Redesigning a minibinder for an actinomycete ferritin

Our target is a ferritin from Actinomycetes, with this sequence: MTSSPDTFHDLLAEQVGNEFTAAQQYTAVAVYFDGEDLPQLAKRFYRQAIEERNHAMMIVRYLLDQGVPVRIPPVPAVTTEFASVREPVELALNQEREVTEQVTRLARAARDSGDYLGEQFMGWFLKEQVEEVAAMTTLLTVVDRAGDNLFHLENFVDRELSSTPADDPTAPTPAGGAVTLRAERSS

We start from this 68-residue minibinder: DDDALDEIIEDMYDALEDLYDRAYDRLRDFYGDDDDNRDDFREAMRAVYQQLQELFDEAIEYLLEDDD

All the structures and binding effects we will see are model predictions, and experiments might show something different.

The first candidate changes R26->A and Y31->M in the binder's first helix. After these changes, the predicted affinity is far lower. R26 lies against the target's F156 and E160, and alanine reaches only F156. Methionine still touches the target's R145, as the tyrosine does, but the binder's N37 loses its hydrogen bond to that arginine and D40 stops packing against it. This patch seems to loosen, though we cannot divide the blame between the changes. The starting design remains our template, the best design so far.

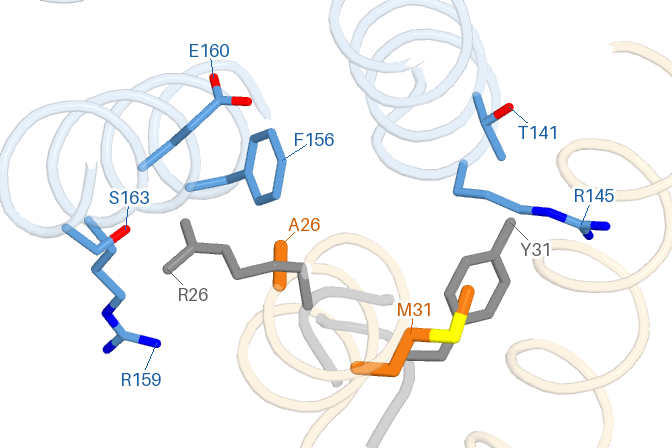
R26->A and Y31->M near the target's R145, F156 and E160, with old side chains gray, new ones orange and target residues blue. Throughout, dashed lines are the polar contacts of just the one model drawn; the text follows the consensus of the predictions, so the two can differ.

Next come L63->F, at the end of the second helix, and D67->F, in the tail. This variant's predicted affinity falls far below the template's. In the template, L63 nestles against the target's T104, A107 and R108, and D67 forms a salt bridge with R108. Phenylalanine cannot supply that charge and may crowd the leucine's site, but this is conjecture, because the variant has no reliably placed complex. We keep the template.

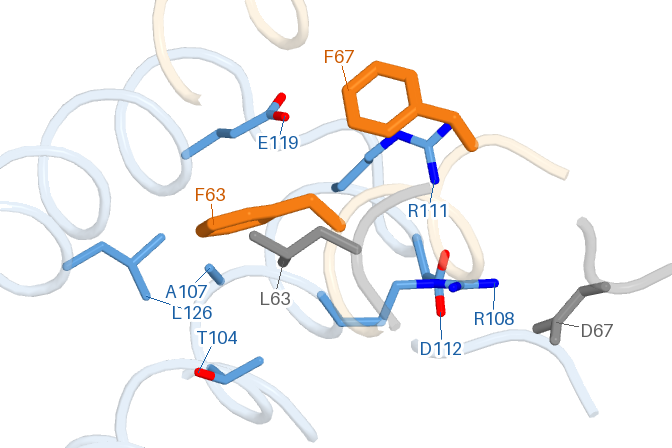
L63->F and D67->F, laid onto the earlier design's pose, beside the target's T104, A107, R108 and R111.

Now take L19->E in the first helix and Q51->F in the second. Applied to this binder, they are predicted to be highly detrimental. L19 ordinarily rests on the target's V130, E131 and A134, and Q51 on T137. A glutamate between hydrophobic side chains and another acid would plausibly be costly, but the binder's position is again uncertain, and the phenylalanine could also be responsible. Neither change stays.

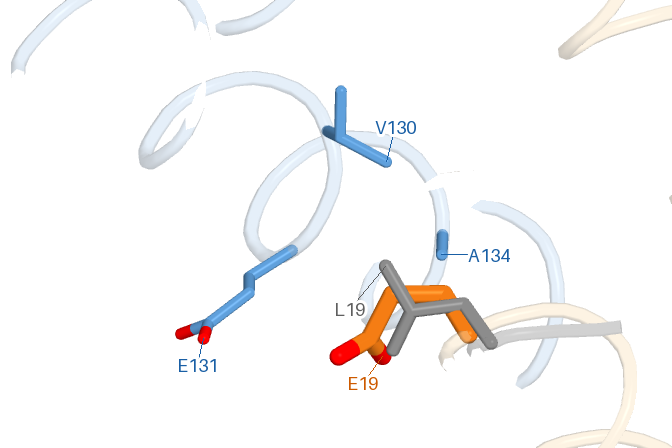
L19->E with the target's V130, E131 and A134.

Our next candidate pairs A4->V, early in the first helix, with D68->N at the tail's tip. Against the template, it wins on predicted affinity by a wide margin. Alanine touches the target's Y116, whereas valine packs against E119 and Q120, perhaps covering more of their side-chain carbons. Position 68 has no lasting contact either way, although asparagine removes a negative charge from a very acidic binder. Either change could matter, and the contacts hardly explain so large a gain. This becomes the template.

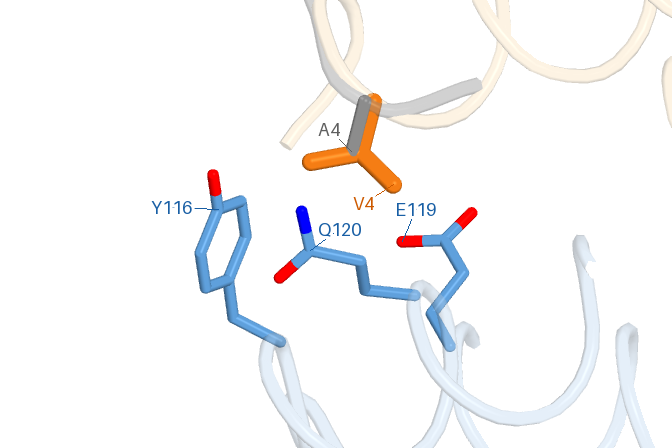
A4->V among the target's Y116, E119 and Q120.

We then change L19->A in the first helix and L55->F in the second. Afterwards, the computed affinity is higher. Alanine only grazes the target's V130 and A134, so the leucine's fuller packing is evidently dispensable in this pairing. Phenylalanine keeps the contacts of L55 with the target's R97, T100 and V133 and adds E101, suggesting that a flat ring suits this surface. The binder's L63 also shifts from the target's A107 and R108 toward L126. We cannot credit either change alone, and both join the template.

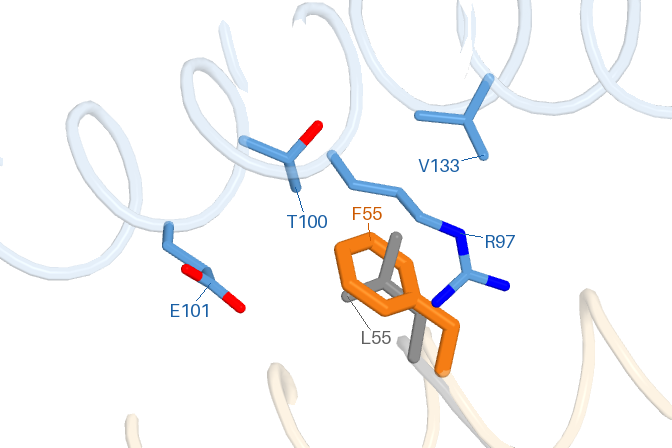
L55->F with the target's R97, T100, E101 and V133.

Consider A23->Q in the first helix with D40->S in the second. This variant's predicted affinity is similar to the template's. Where alanine just brushes the target's T138, glutamine hydrogen-bonds to it and packs against A134 too. Serine, meanwhile, gives up the salt bridge from D40 to the target's R145. A gain and a loss may be cancelling, or both may be small. The template stands.

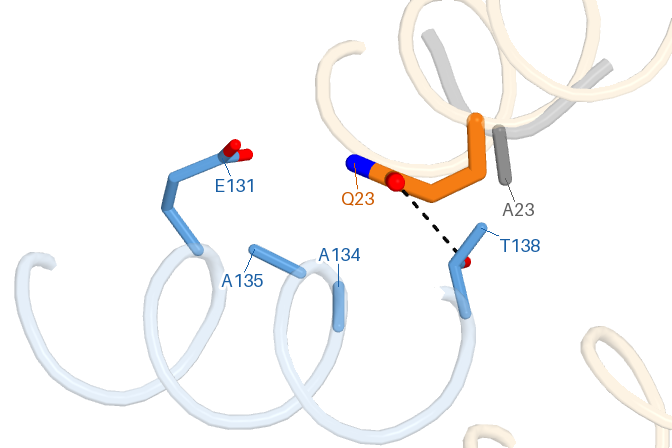
A23->Q near the target's A134 and T138.

Now we try D1->F at the binder's very beginning and L27->T in the first helix. Together they are predicted to be detrimental to binding. D1 touches the target's Y116 and makes a backbone hydrogen bond with R111, while phenylalanine merely skims R111 and E119. The shorter, more polar threonine loses the leucine's hold on the target's T138, and several binder contacts with R145 go too. Either end could account for the decline, and we keep neither change.

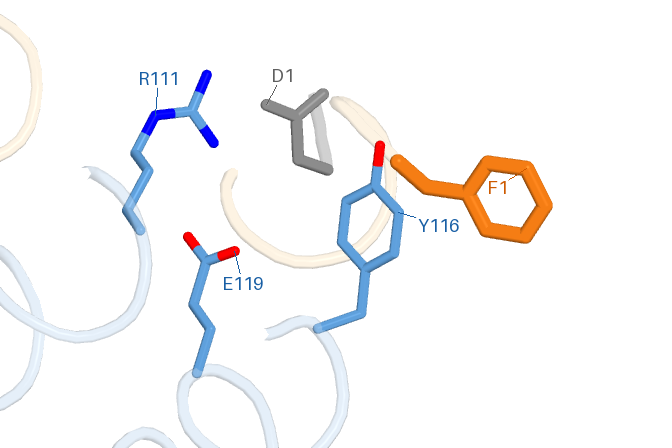
D1->F beside the target's R111, Y116 and E119.

The following candidate carries D2->N and L5->F, both early in the first helix. Against the template, it ties on predicted affinity. Asparagine gives up a salt bridge to the target's R111, but the binder's D3 takes over that role. Phenylalanine spreads beyond the leucine's contact with R111 to A107, R108 and E119. There is apparently room for a ring, yet the broader contact brings no net benefit, so the template holds.

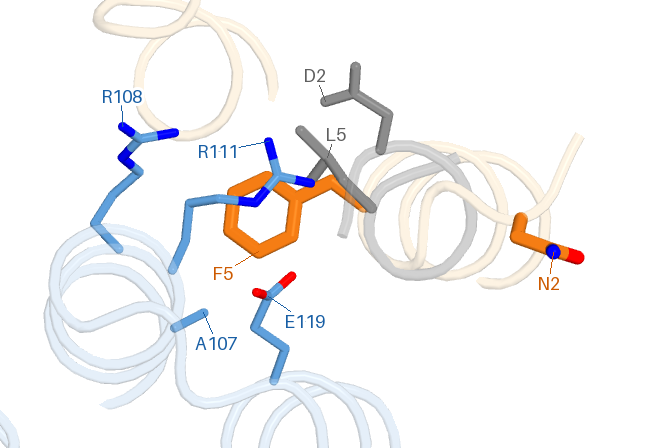
L5->F and D2->N with the target's A107, R108, R111 and E119.

We turn to V48->A in the second helix and E65->K in the tail. After these changes, the modelled affinity is lower. Valine sits against the target's T137 and T141, which alanine scarcely reaches, and the binder's Q51 comes away from T137. Lysine preserves the backbone hydrogen bond to the target's R108 but puts a positive charge near that arginine. Thinner packing and repulsion are both plausible causes. We stay with the template.

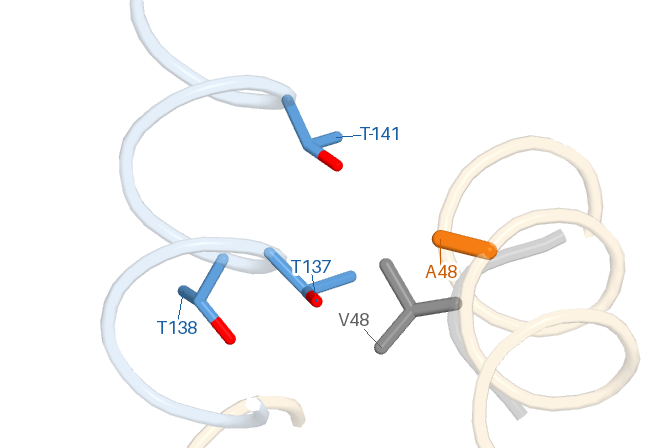
V48->A opposite the target's T137, T138 and T141.

Next, L52->F and F56->W enlarge two residues in the middle of the second helix. This variant comes out below the template in predicted affinity. Position 52 keeps the target's A134 but trades V133 for T137. Tryptophan retains the phenylalanine's contacts with the target's T100, V130 and V133 and adds Q129. Binder contacts also disappear at both ends of the interface, so I suspect the extra bulk disturbs how the helices seat. The template is unchanged.

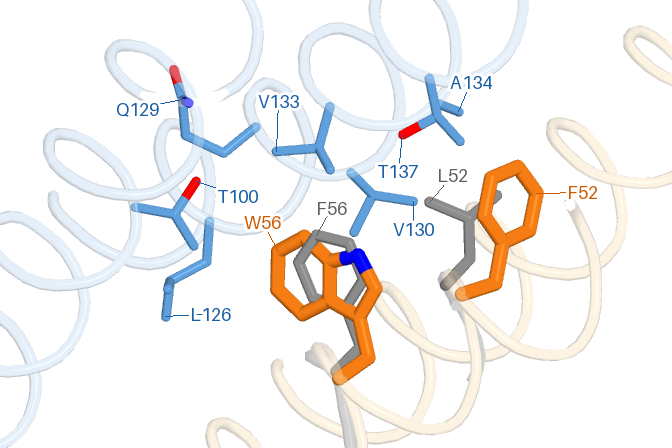
F56->W and L52->F against the target's T100, Q129, V130, V133, A134 and T137.

Here are D1->N at the binder's first residue and R26->E in the first helix. Their predicted effect on binding is about neutral. Asparagine loses the contacts of D1 with the target's R111 and Y116. Glutamate still packs on the target's F156, but drops the arginine's hydrogen bond to S163 and sits near the like-charged E160. The contacts do not explain why this costs so little. The result does suggest that neither D1 nor R26 is essential, which casts some suspicion on L27->T and Y31->M in the earlier pairs. We retain the template.

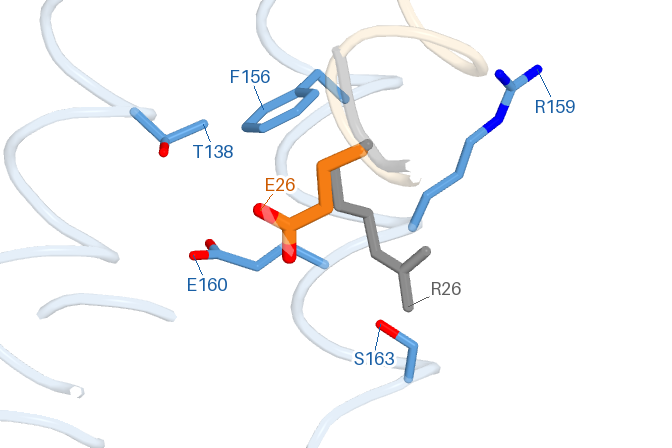
R26->E near the target's F156, R159, E160 and S163.

Now come M12->L and Y31->F, both in the first helix. Against the template, this candidate draws level on predicted affinity. Leucine meets the target's L126 as methionine does, and phenylalanine lies against R145 as tyrosine does. The tyrosine's hydroxyl thus seems dispensable. The hydrogen bond from the binder's N37 to R145 vanishes here too, so its loss alone is unlikely to explain the earlier declines. The template stays.

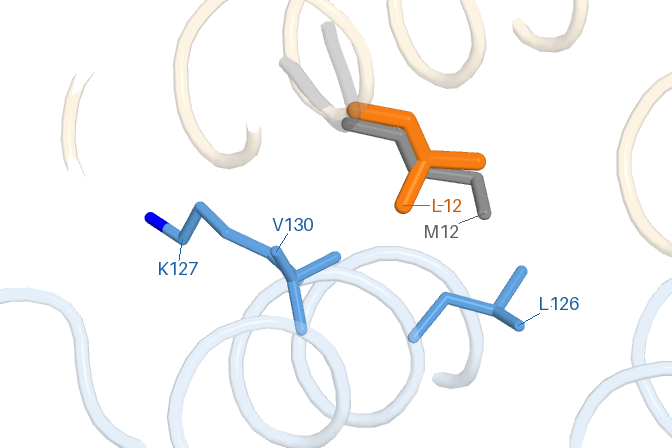
M12->L beside the target's L126, K127 and V130.

We also have F55->W and Y62->F in the second helix. After these changes, the expected affinity is about the same. Tryptophan keeps the target's R97, T100 and V133 and exchanges E101 for V130. Phenylalanine at 62 preserves the tyrosine's contacts with the target's T104, R105 and R108 and picks up E101. Both sites appear to accept a different ring, and we continue with the same template.

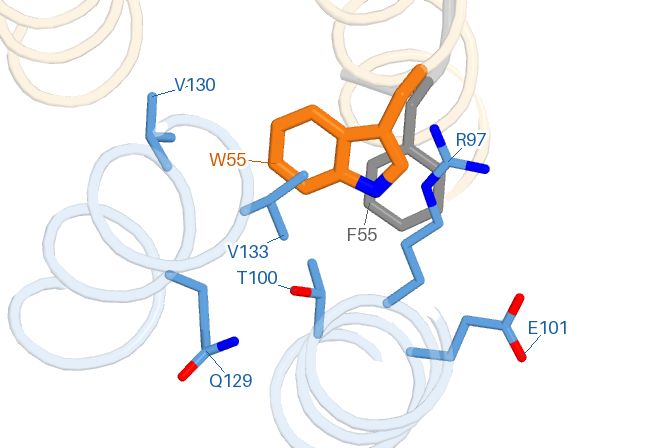
F55->W with the target's R97, T100, E101, V130 and V133.

Take F30->N in the first helix with F55->Y in the second. This variant's computed affinity is lower than the template's. F30 lies among the target's V142, R145, A146, H152 and F156. Asparagine hydrogen-bonds to H152 and R159 but abandons V142, R145 and A146. Tyrosine at 55 gains a hydrogen bond to the backbone of the target's R97 and loses E101. Since tryptophan is tolerated at 55, the lost hydrophobic packing at 30 is the likelier cause, although the pairing leaves that unproven. We keep the template.

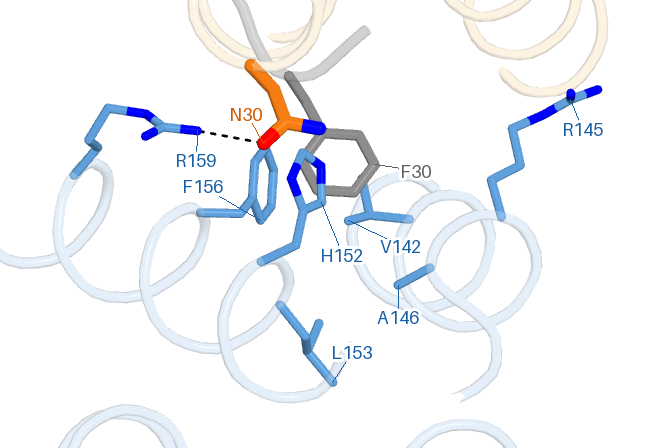
F30->N among the target's V142, R145, A146, H152, F156 and R159.

Then there are D29->E in the first helix and A59->L in the second. Applied to this binder, they are predicted to be roughly neutral. The longer glutamate forms a salt bridge with the target's R159, which aspartate hardly reaches. Leucine packs against the target's T100 and T104, where alanine only grazes T104. Lost contacts elsewhere, including that of the binder's L27 with the target's T138, may offset these additions. Neither change is carried forward.

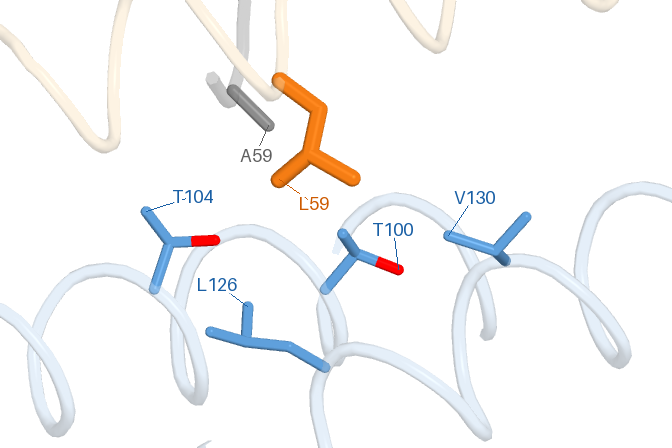
A59->L near the target's T100, T104, L126 and V130.

The best design overall therefore carries A4->V, L19->A, L55->F and D68->N. It has a confidently modelled interface and is predicted to bind far better than the start. Its sequence is: DDDVLDEIIEDMYDALEDAYDRAYDRLRDFYGDDDDNRDDFREAMRAVYQQLQEFFDEAIEYLLEDDN

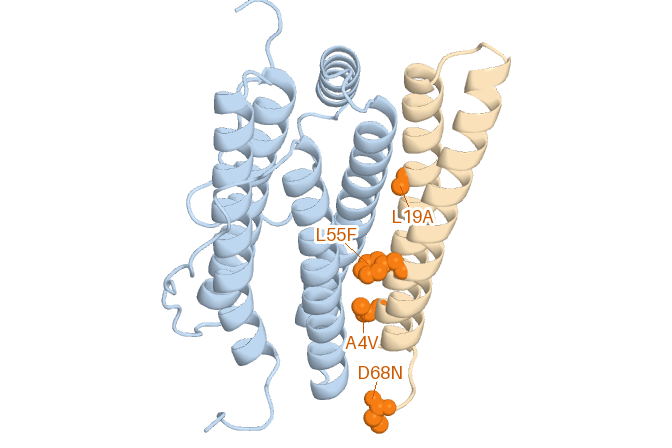
The final complex, with the target pale blue, the binder pale orange and side chains that differ from the start as orange spheres.

So what does this ferritin want from a binder? With the caution that every change came in a pair, the predictions favor two helices laying nonpolar side chains along the target's helical face. They favor valine at binder position 4, by the target's E119 and Q120, with asparagine at 68, and a ring at 55, over R97, T100 and V133, with alanine at 19. They support keeping binder residues L27 and V48 against the target's threonines, F30 in the patch around V142 and F156, and L52, F56 and L63 at their present sizes. Rings suit binder positions 31 and 62, beside target arginines, and methionine or leucine suits 12.

The predictions argue against shrinking the packing at 27, 30 or 48 and against enlarging 52 and 56 together. More tentatively, they disfavor an acid at 19 paired with a ring at 51, and replacing the tail's acids near the target's R108 with lysine or phenylalanine. Extra hydrogen bonds and salt bridges at the edges bring no clear predicted gain, so the fit of the nonpolar side chains deserves attention first.